Stepwise replacements in a minibinder against a DUF2459 domain-containing protein

The target was a DUF2459 domain-containing protein from Catalinimonas.

Target sequence: MSANAQDQQIYVVSQGWHSGLVVPSSCIADSLWPEKHDYSEYEHIQIGWGDKDFYQNPGFSIWYGAKAVLWPTKSALQVLGLHQLSNLQYYANETVLLQASQAQYTSLCKFLLTQFQQNDSARFIPLKEGLYQNSHFFLGEQSYYFPKNSNVWTASALKHAGFDLTPIWYQSQRSLLKRMKKEGKLVYSKKE

Starting binder sequence: VSDEEEAILDWLSMLKAALKAVEKEYRKAKEKGINDDVEYIFRRLIRILKKLIKEVIAAYDKMN

The two are predicted to dock like this:
């Protein structure tokens, strides 16, 4: 038995009604990023998932909500580049540090890769600029459909990282982050 | 109450709030006159939410 295996650090974050994952940028191979949106230049990236139209246009619209309930729609991922992890304390509600084995981390990174649609050159397909500085939306591979929302997606990714949870139940960022605090350590939070 | 039971109850609260909001918008739309297509969309949304609420309650009850 090797005594030298090292856990990988990953983070789950909440921002408003959504959640996302923070991983080292090396989780995604450098060659997959389009030239103008090269996120391998950051030490860490935050990834969130949602409906293509609603996620890119966060103003309330009953029509986008009804569409997502009635029909499968296209998905999008928002990727945020992070120069420093400590910046999460200023705009994320909560940040929870988690440990994953190397095998679990590899499984998570493989899962994340499958979530992005690739073009004929085997690169991610950029959409519009993200909601934050240093962020951009990319076209998702999977359909978005009720009741699978961004928090359920984040929970699914955490299951690939080896955490024992039933993703469909974690419909809110509050319930997901409360669960994950029992698995890891709250490292940043905004005051209330 | 386990973390998953608490998450299910939170979801149930969200679903009930969503149903109430959709029913409110449906009543407002009926007062202003709606066509059959718009009414069908509202009724379908309400039916889906009511069915899902029942299924989520049943899942919760199975967990004790």
């Amino acid at each position: 038995m090797s005594a030298n295996a090292q856990d990988q650090q990953i983070y789950v974050v909440s921002q408003g009604w959504h959640s996302g994952l923070v991983v080292p940028s090396s989780c995604i191979a450098d060659s997959l990023w389009p030239e103008k949106h090269d996120y391998s230049e950051y030490e860490h990236i935050q990834i969130g998932w949602g409906d293509k139209d609603f996620y890119q246009n966060p103003g309330f619209s009953i029509w986008y909500g009804a569409k997502a309930v009635l029909w499968p729609t296209k998905s999008a991922l928002q990727v945020l580049g992070l120069h420093q992890l400590s910046n999460l304390q200023y705009y994320a509600n909560e940040t929870v540090l988690l440990q994953a084995s190397q095998a679990q981390y590899t499984s998570l990174c493989k899962f994340l890769l499958t979530q992005f649609q690739q073009n004929d050159s085997a690169r991610f397909i950029p959409l519009k600029e993200g909601l934050y500085q240093n962020s951009h939306f990319f076209l998702g591979e999977q359909s978005y459909y009720f009741p699978k929302n961004s928090n359920v997606w984040t929970a699914s990714a955490l299951k690939h990282a080896g955490f024992d949870l039933t993703p469909i139940w974690y419909q809110s960022q509050r319930s997901l982050l409360k669960r994950m605090k029992k698995e890891g350590k709250l490292v940043y939070s905004k005051k209330e | 109450v386990s973390d998953e039971e608490e998450a299910i109850l939170d979801w149930l609260s969200m679903l009930k709030a969503a149903l109430k909001a959709v029913e409110k918008e449906y009543r407002k739309a009926k007062e202003k006159g709606i066509n059959d297509d718009v009414e069908y969309i509202f009724r379908r949304l309400i039916r889906i939410l009511k069915k899902l609420i029942k299924e989520v309650i049943a899942a919760y009850d199975k967990m004790n």

All structures and changes in binding described here are computational predictions, and none was checked by experiment.

Step 1. The binder's first helix received two replacements, E to K at position 4 and E to L at position 6. E4 had hydrogen-bonded to target T166 and rested against W169 and Y170, while E6 had formed a salt bridge with target K178. Predicted affinity decreased sharply. No reliable binding mode remained, possibly because both acidic groups were gone, and the starting design stayed the parent.

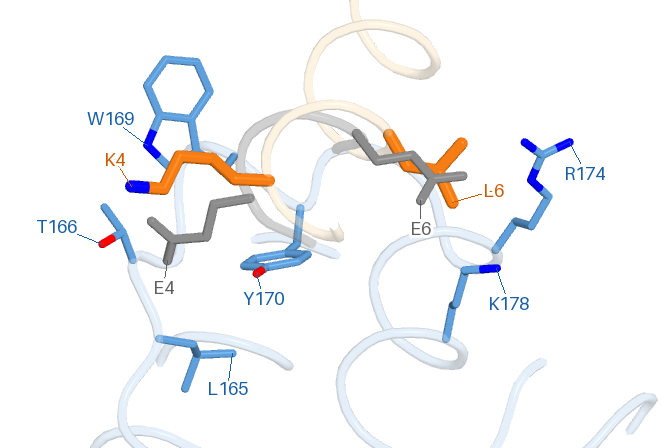
E to K at position 4 and E to L at position 6 near target T166, W169, Y170 and K178, with old side chains gray, new ones orange and target residues blue. These views use one predicted model apiece and draw its polar contacts as dashes; the text goes by what most predictions agree on, which may be fewer bonds.

Step 2. The same helix was changed from D to K at position 3 and D to P at position 10. D3 had lain against target R179 and K182, pairing with the latter's charge; D10 had only grazed S172 and S175. The variant was predicted to bind far more weakly and could not be placed with confidence. Lysine may have been repelled by the basic patch, or proline may have disrupted the helix.

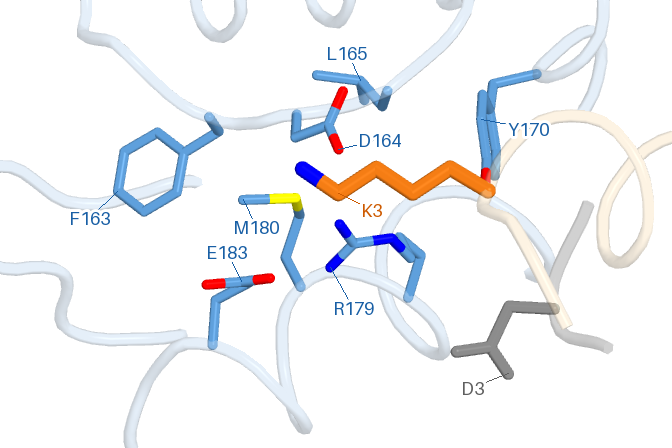
D to K at position 3, overlaid on the parent's pose, near target Y170 and R179.

Step 3. The replacements were A to M at position 7 and, in the second helix, L to M at position 45. A7 had sat against target W169 and Y170, and L45 against A66, V69 and L70. The modelled interaction became much weaker. The complex was uncertain; crowding at position 7 was one possible cause, though neither replacement was tested alone.

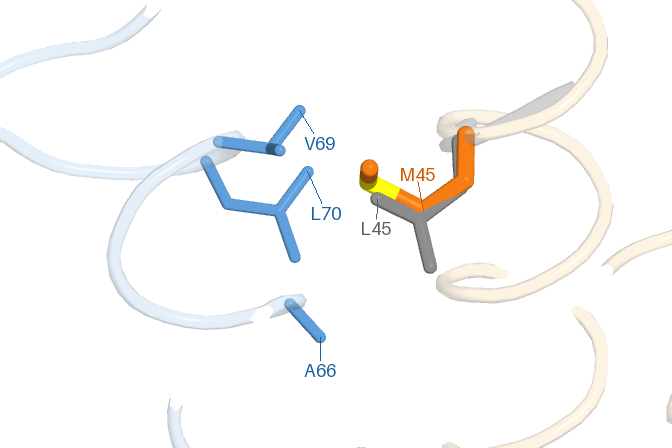
L to M at position 45, overlaid on the parent's pose, with target A66, V69 and L70.

Step 4. I to G at position 8 was combined with D to P at position 10. I8 had touched target W169, while D10 had skimmed S172 and S175. Predicted affinity fell steeply, leaving no dependable pose. Glycine offers no side chain for packing, and both new residues tend to destabilize helices.

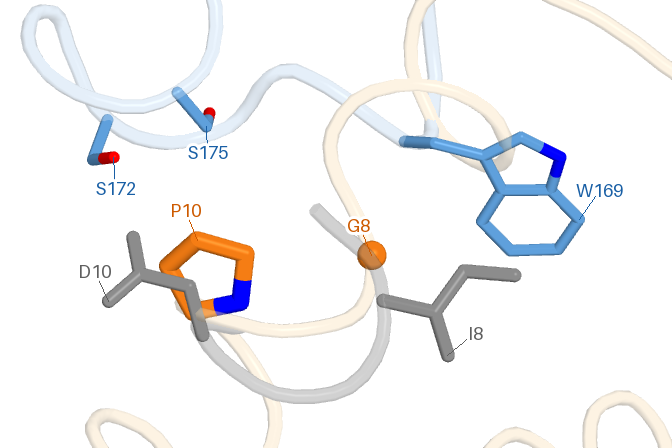
I to G at position 8 and D to P at position 10, overlaid on the parent's pose, with target W169, S172 and S175.

Step 5. The only replacement was E to D at position 4, where glutamate had engaged target T166, W169 and Y170. Predicted affinity was essentially unchanged, and the parent was kept. D4 hydrogen-bonded to T166 and Y170 and touched W169, but lacked the bond to the T166 backbone. Binder D3 gained a salt bridge to target R179, and binder M63 reached W169. The shorter acid apparently served about equally well.

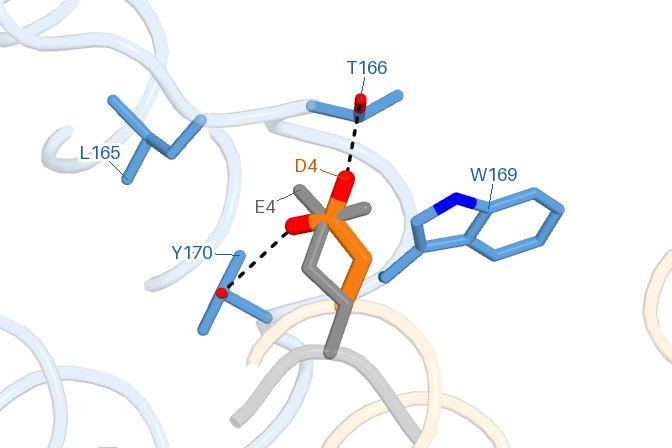
E to D at position 4 beside target T166, W169 and Y170.

Step 6. This step changed A to T at position 7, which had nestled against target W169 and Y170. The variant was predicted to bind much more weakly. No convincing complex emerged, suggesting that even a modest branched side chain fitted poorly beside these rings; threonine also favors helices less than alanine does.

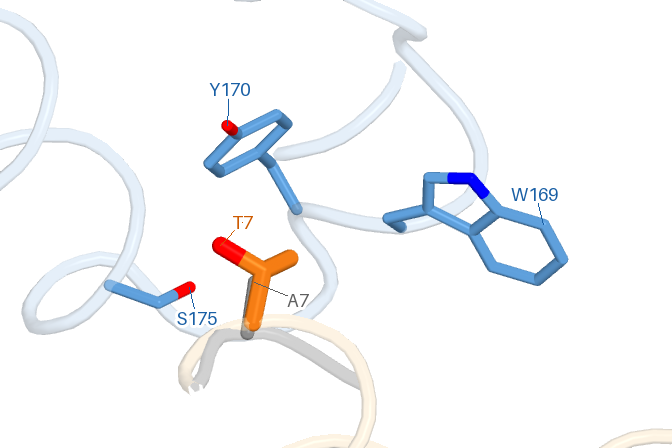
A to T at position 7, overlaid on the parent's pose, with target W169, Y170 and S175.

Step 7. The second helix was changed from F to L at position 42, a site with no persistent target contact. The modelled interaction stayed about as strong, and the replacement was not retained. L42 also stayed clear of the target, which probably explained the tolerance, although binder I41 now touched target W63.

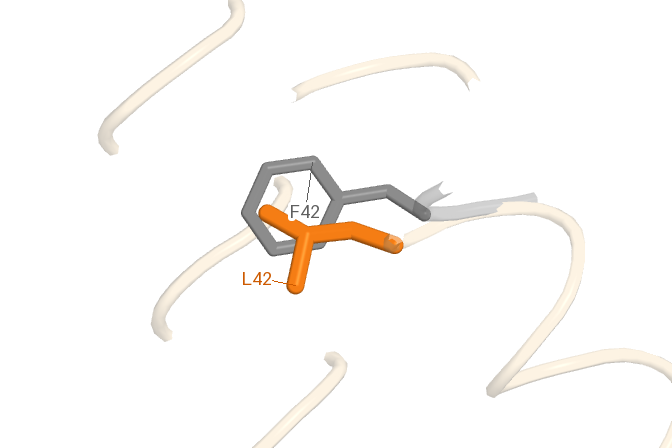
F to L at position 42, with no target residue near enough to draw.

Step 8. A to Q at position 7 accompanied R to K at position 44. A7 had contacted target W169 and Y170, and R44 had leaned on target L70. A large decrease in predicted affinity followed, with no trustworthy pose. This fitted a need for a small residue at position 7, though the lysine could have contributed.

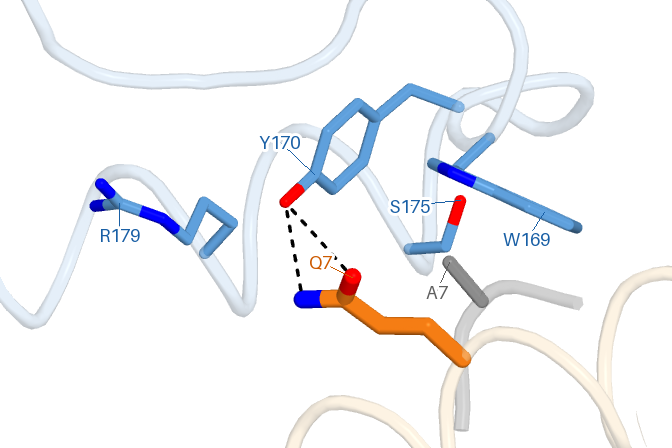
A to Q at position 7 near target W169, Y170, S175 and R179.

Step 9. The replacements were S to T at position 2 and I to M at position 8. S2, in the opening loop, had made no lasting target contact, while I8 had touched target W169. Predicted affinity increased, and this variant became the parent. T2 remained free and M8 still met W169. Binder E4 added packing against target T166, and binder W11 traded target I168 for F146. Flexible methionine may have let the helix settle better, but its effect was not isolated.

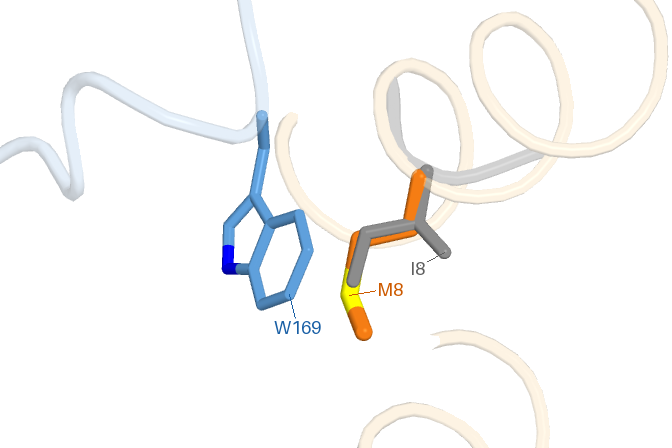
I to M at position 8 beside target W169.

Step 10. The new parent received E to K at position 4 and M to F at position 14. E4 had hydrogen-bonded to target T166 and Y170 and touched W169; M14 had rested on target Q171. The modelled interaction weakened greatly, and the binder's placement became unclear. As in step 1, lysine could not accept the acid's hydrogen bonds, though phenylalanine's bulk may also have mattered.

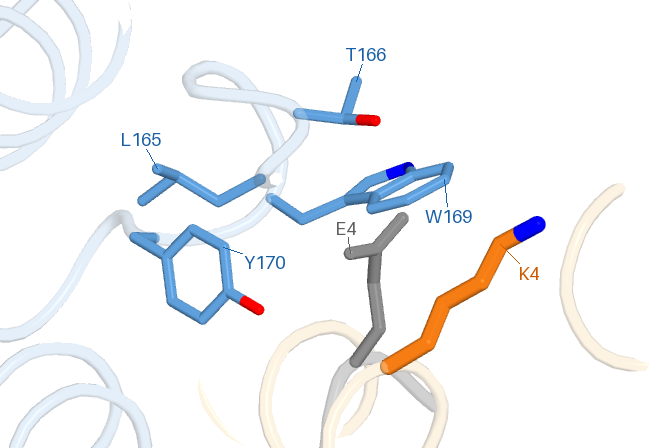
E to K at position 4 near target T166, W169 and Y170.

Step 11. Next came D to P at position 3, where aspartate had touched target R179 and formed a salt bridge with K182. Predicted affinity held about level, so the parent stayed. P3 lay against both residues without the salt bridge, which therefore seemed dispensable. Proline is often tolerated at the start of a helix.

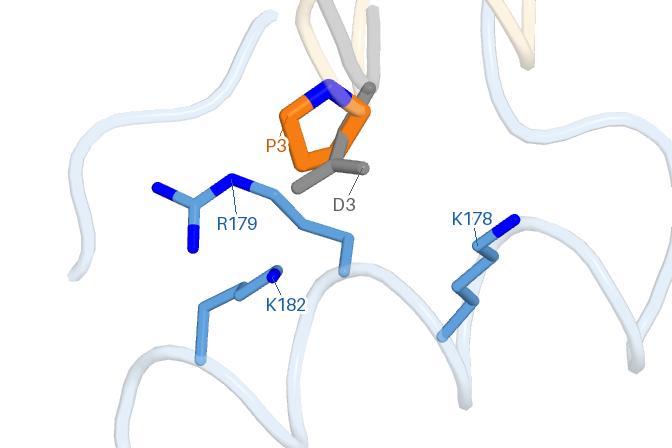
D to P at position 3 with target K178, R179 and K182.

Step 12. E to D at position 4 was paired with I to T at position 48. E4 had engaged target T166, W169 and Y170, and I48 had packed against target V69. The variant was predicted to bind more tightly and became the parent. D4 hydrogen-bonded to T166, including its backbone, and to Y170, with a further bond from its own backbone to Y170. T48 touched target F146 instead of V69. Binder D3 gained a salt bridge to target R179, and binder M14 reached S172. Since aspartate alone had been neutral in step 5, the gain may have needed T48 or the replacements from step 9.

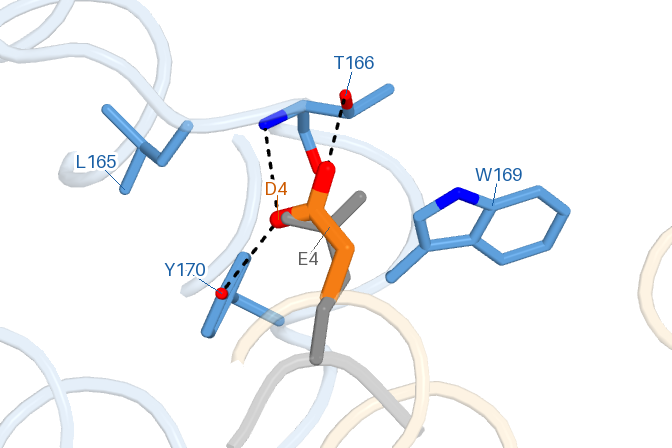
E to D at position 4 with target L165, T166, W169 and Y170.

Step 13. D to P at position 3 was tried on this parent, in which D3 had salt bridges to target R179 and K182 and a backbone hydrogen bond to Y170. The modelled interaction was about as strong as before, and D3 was kept. P3 preserved the backbone bond and the packing, again suggesting that the charge added little.

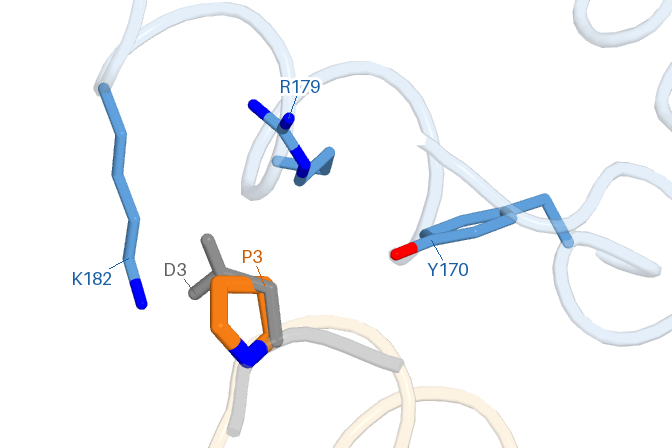
D to P at position 3 with target Y170, R179 and K182.

Step 14. The first helix was changed from M to Q at position 14 and L to H at position 15. M14 had lain against target Q171 and S172, while L15 had just brushed F146. Predicted affinity dropped heavily, and no credible pose was found. The more polar side chains may have disturbed packing against the target or within the binder.

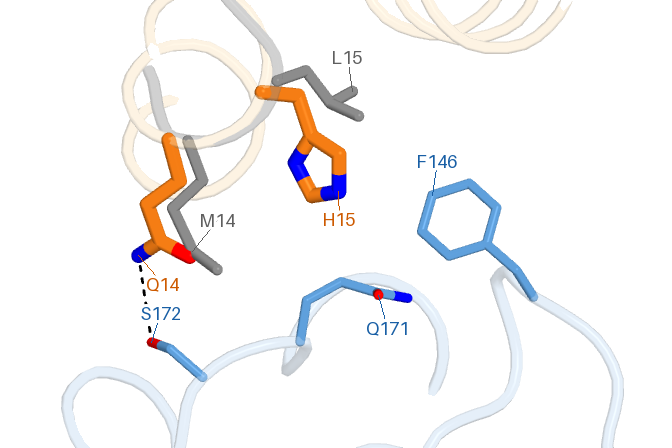
M to Q at position 14 and L to H at position 15 near target F146, Q171 and S172.

Step 15. D to R at position 4 was combined with A to M at position 7. D4 had hydrogen-bonded to target T166 and Y170, and A7 had fitted against W169 and Y170. The variant was predicted to bind far more weakly. Its binding mode was unresolved, and either the lost acid or the added bulk could have been responsible.

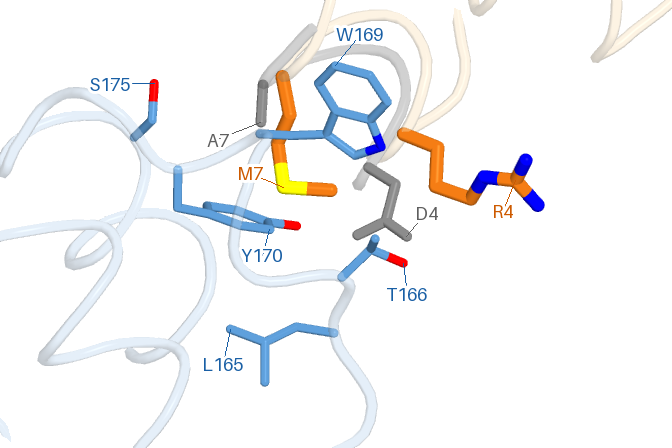
D to R at position 4 and A to M at position 7, overlaid on the parent's pose, with target T166, W169 and Y170.

Step 16. The second helix was changed from L to Q at position 52, where leucine had touched target F146. The modelled interaction got stronger, making this the parent. Q52 kept that contact and also reached target P147. Its longer side chain may have covered more of this loop, although no new hydrogen bond explained the gain.

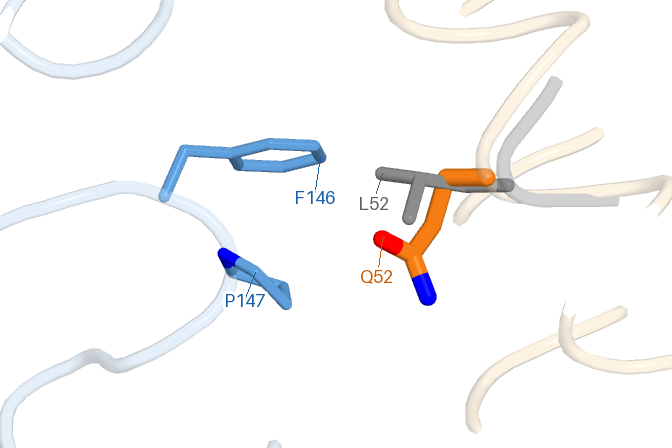
L to Q at position 52 with target F146 and P147.

Step 17. The replacements were D to M at position 4 and R to V at position 44. D4 had hydrogen-bonded to target T166 and Y170, while R44 had touched target L70 and bonded to its backbone. Predicted affinity decreased greatly, and the parent stood. M4 only packed against W169, and V44 against L70. Binder D3 lost its bonds to target Y170 and R179, and binder L45 left L70. New contacts from binder L15 and L49 to target F146 apparently could not offset the lost polar interactions.

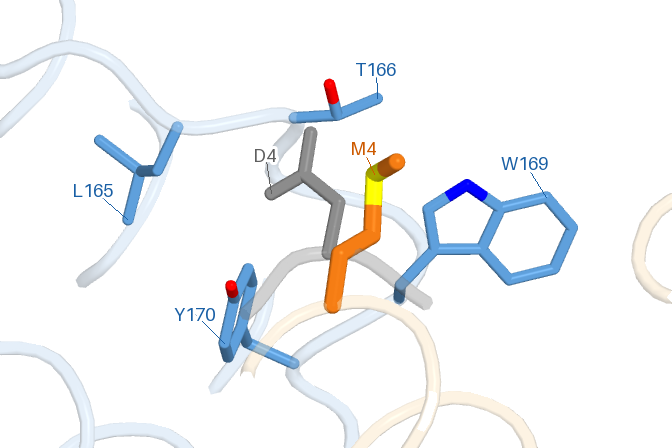
D to M at position 4 near target T166, W169 and Y170.

The best design came from step 16 and carried T2, D4, M8, T48 and Q52. It had a confidently modelled interface and was predicted to bind much more tightly than the start.

Final binder sequence: VTDDEEAMLDWLSMLKAALKAVEKEYRKAKEKGINDDVEYIFRRLIRTLKKQIKEVIAAYDKMN

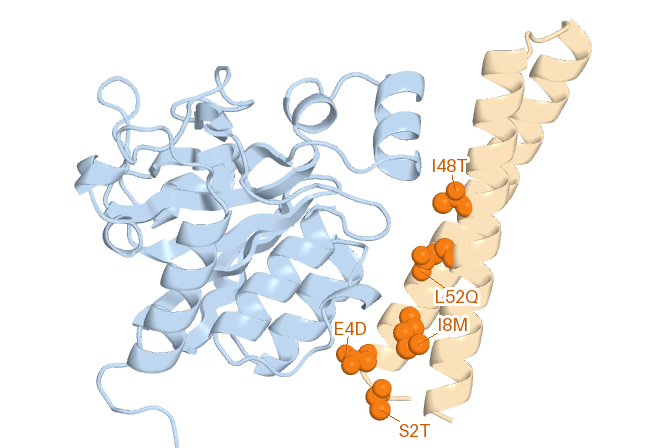
The final complex, with the target pale blue, the binder pale orange and side chains that differ from the start as orange spheres.

Overall, the predictions favored an acid at binder position 4, bonding to target T166 and Y170, and a small alanine at position 7 against W169 and Y170. Binder M8, W11, V56 and A59 also covered target W169 with largely nonpolar surface, and M14 lay on Q171 and S172. In the second helix, I41, R44 and L45 gathered around target L70, while the polar T48 and Q52 suited F146. Binder D3 and E6 paired with basic target residues, although the charge at position 3 appeared optional.

The predictions argued most directly against threonine at position 7. From combined replacements only, they also disfavored methionine or glutamine there, basic or nonpolar residues at position 4, glycine or proline within the first helix at positions 8 and 10, and more polar residues at positions 14 and 15.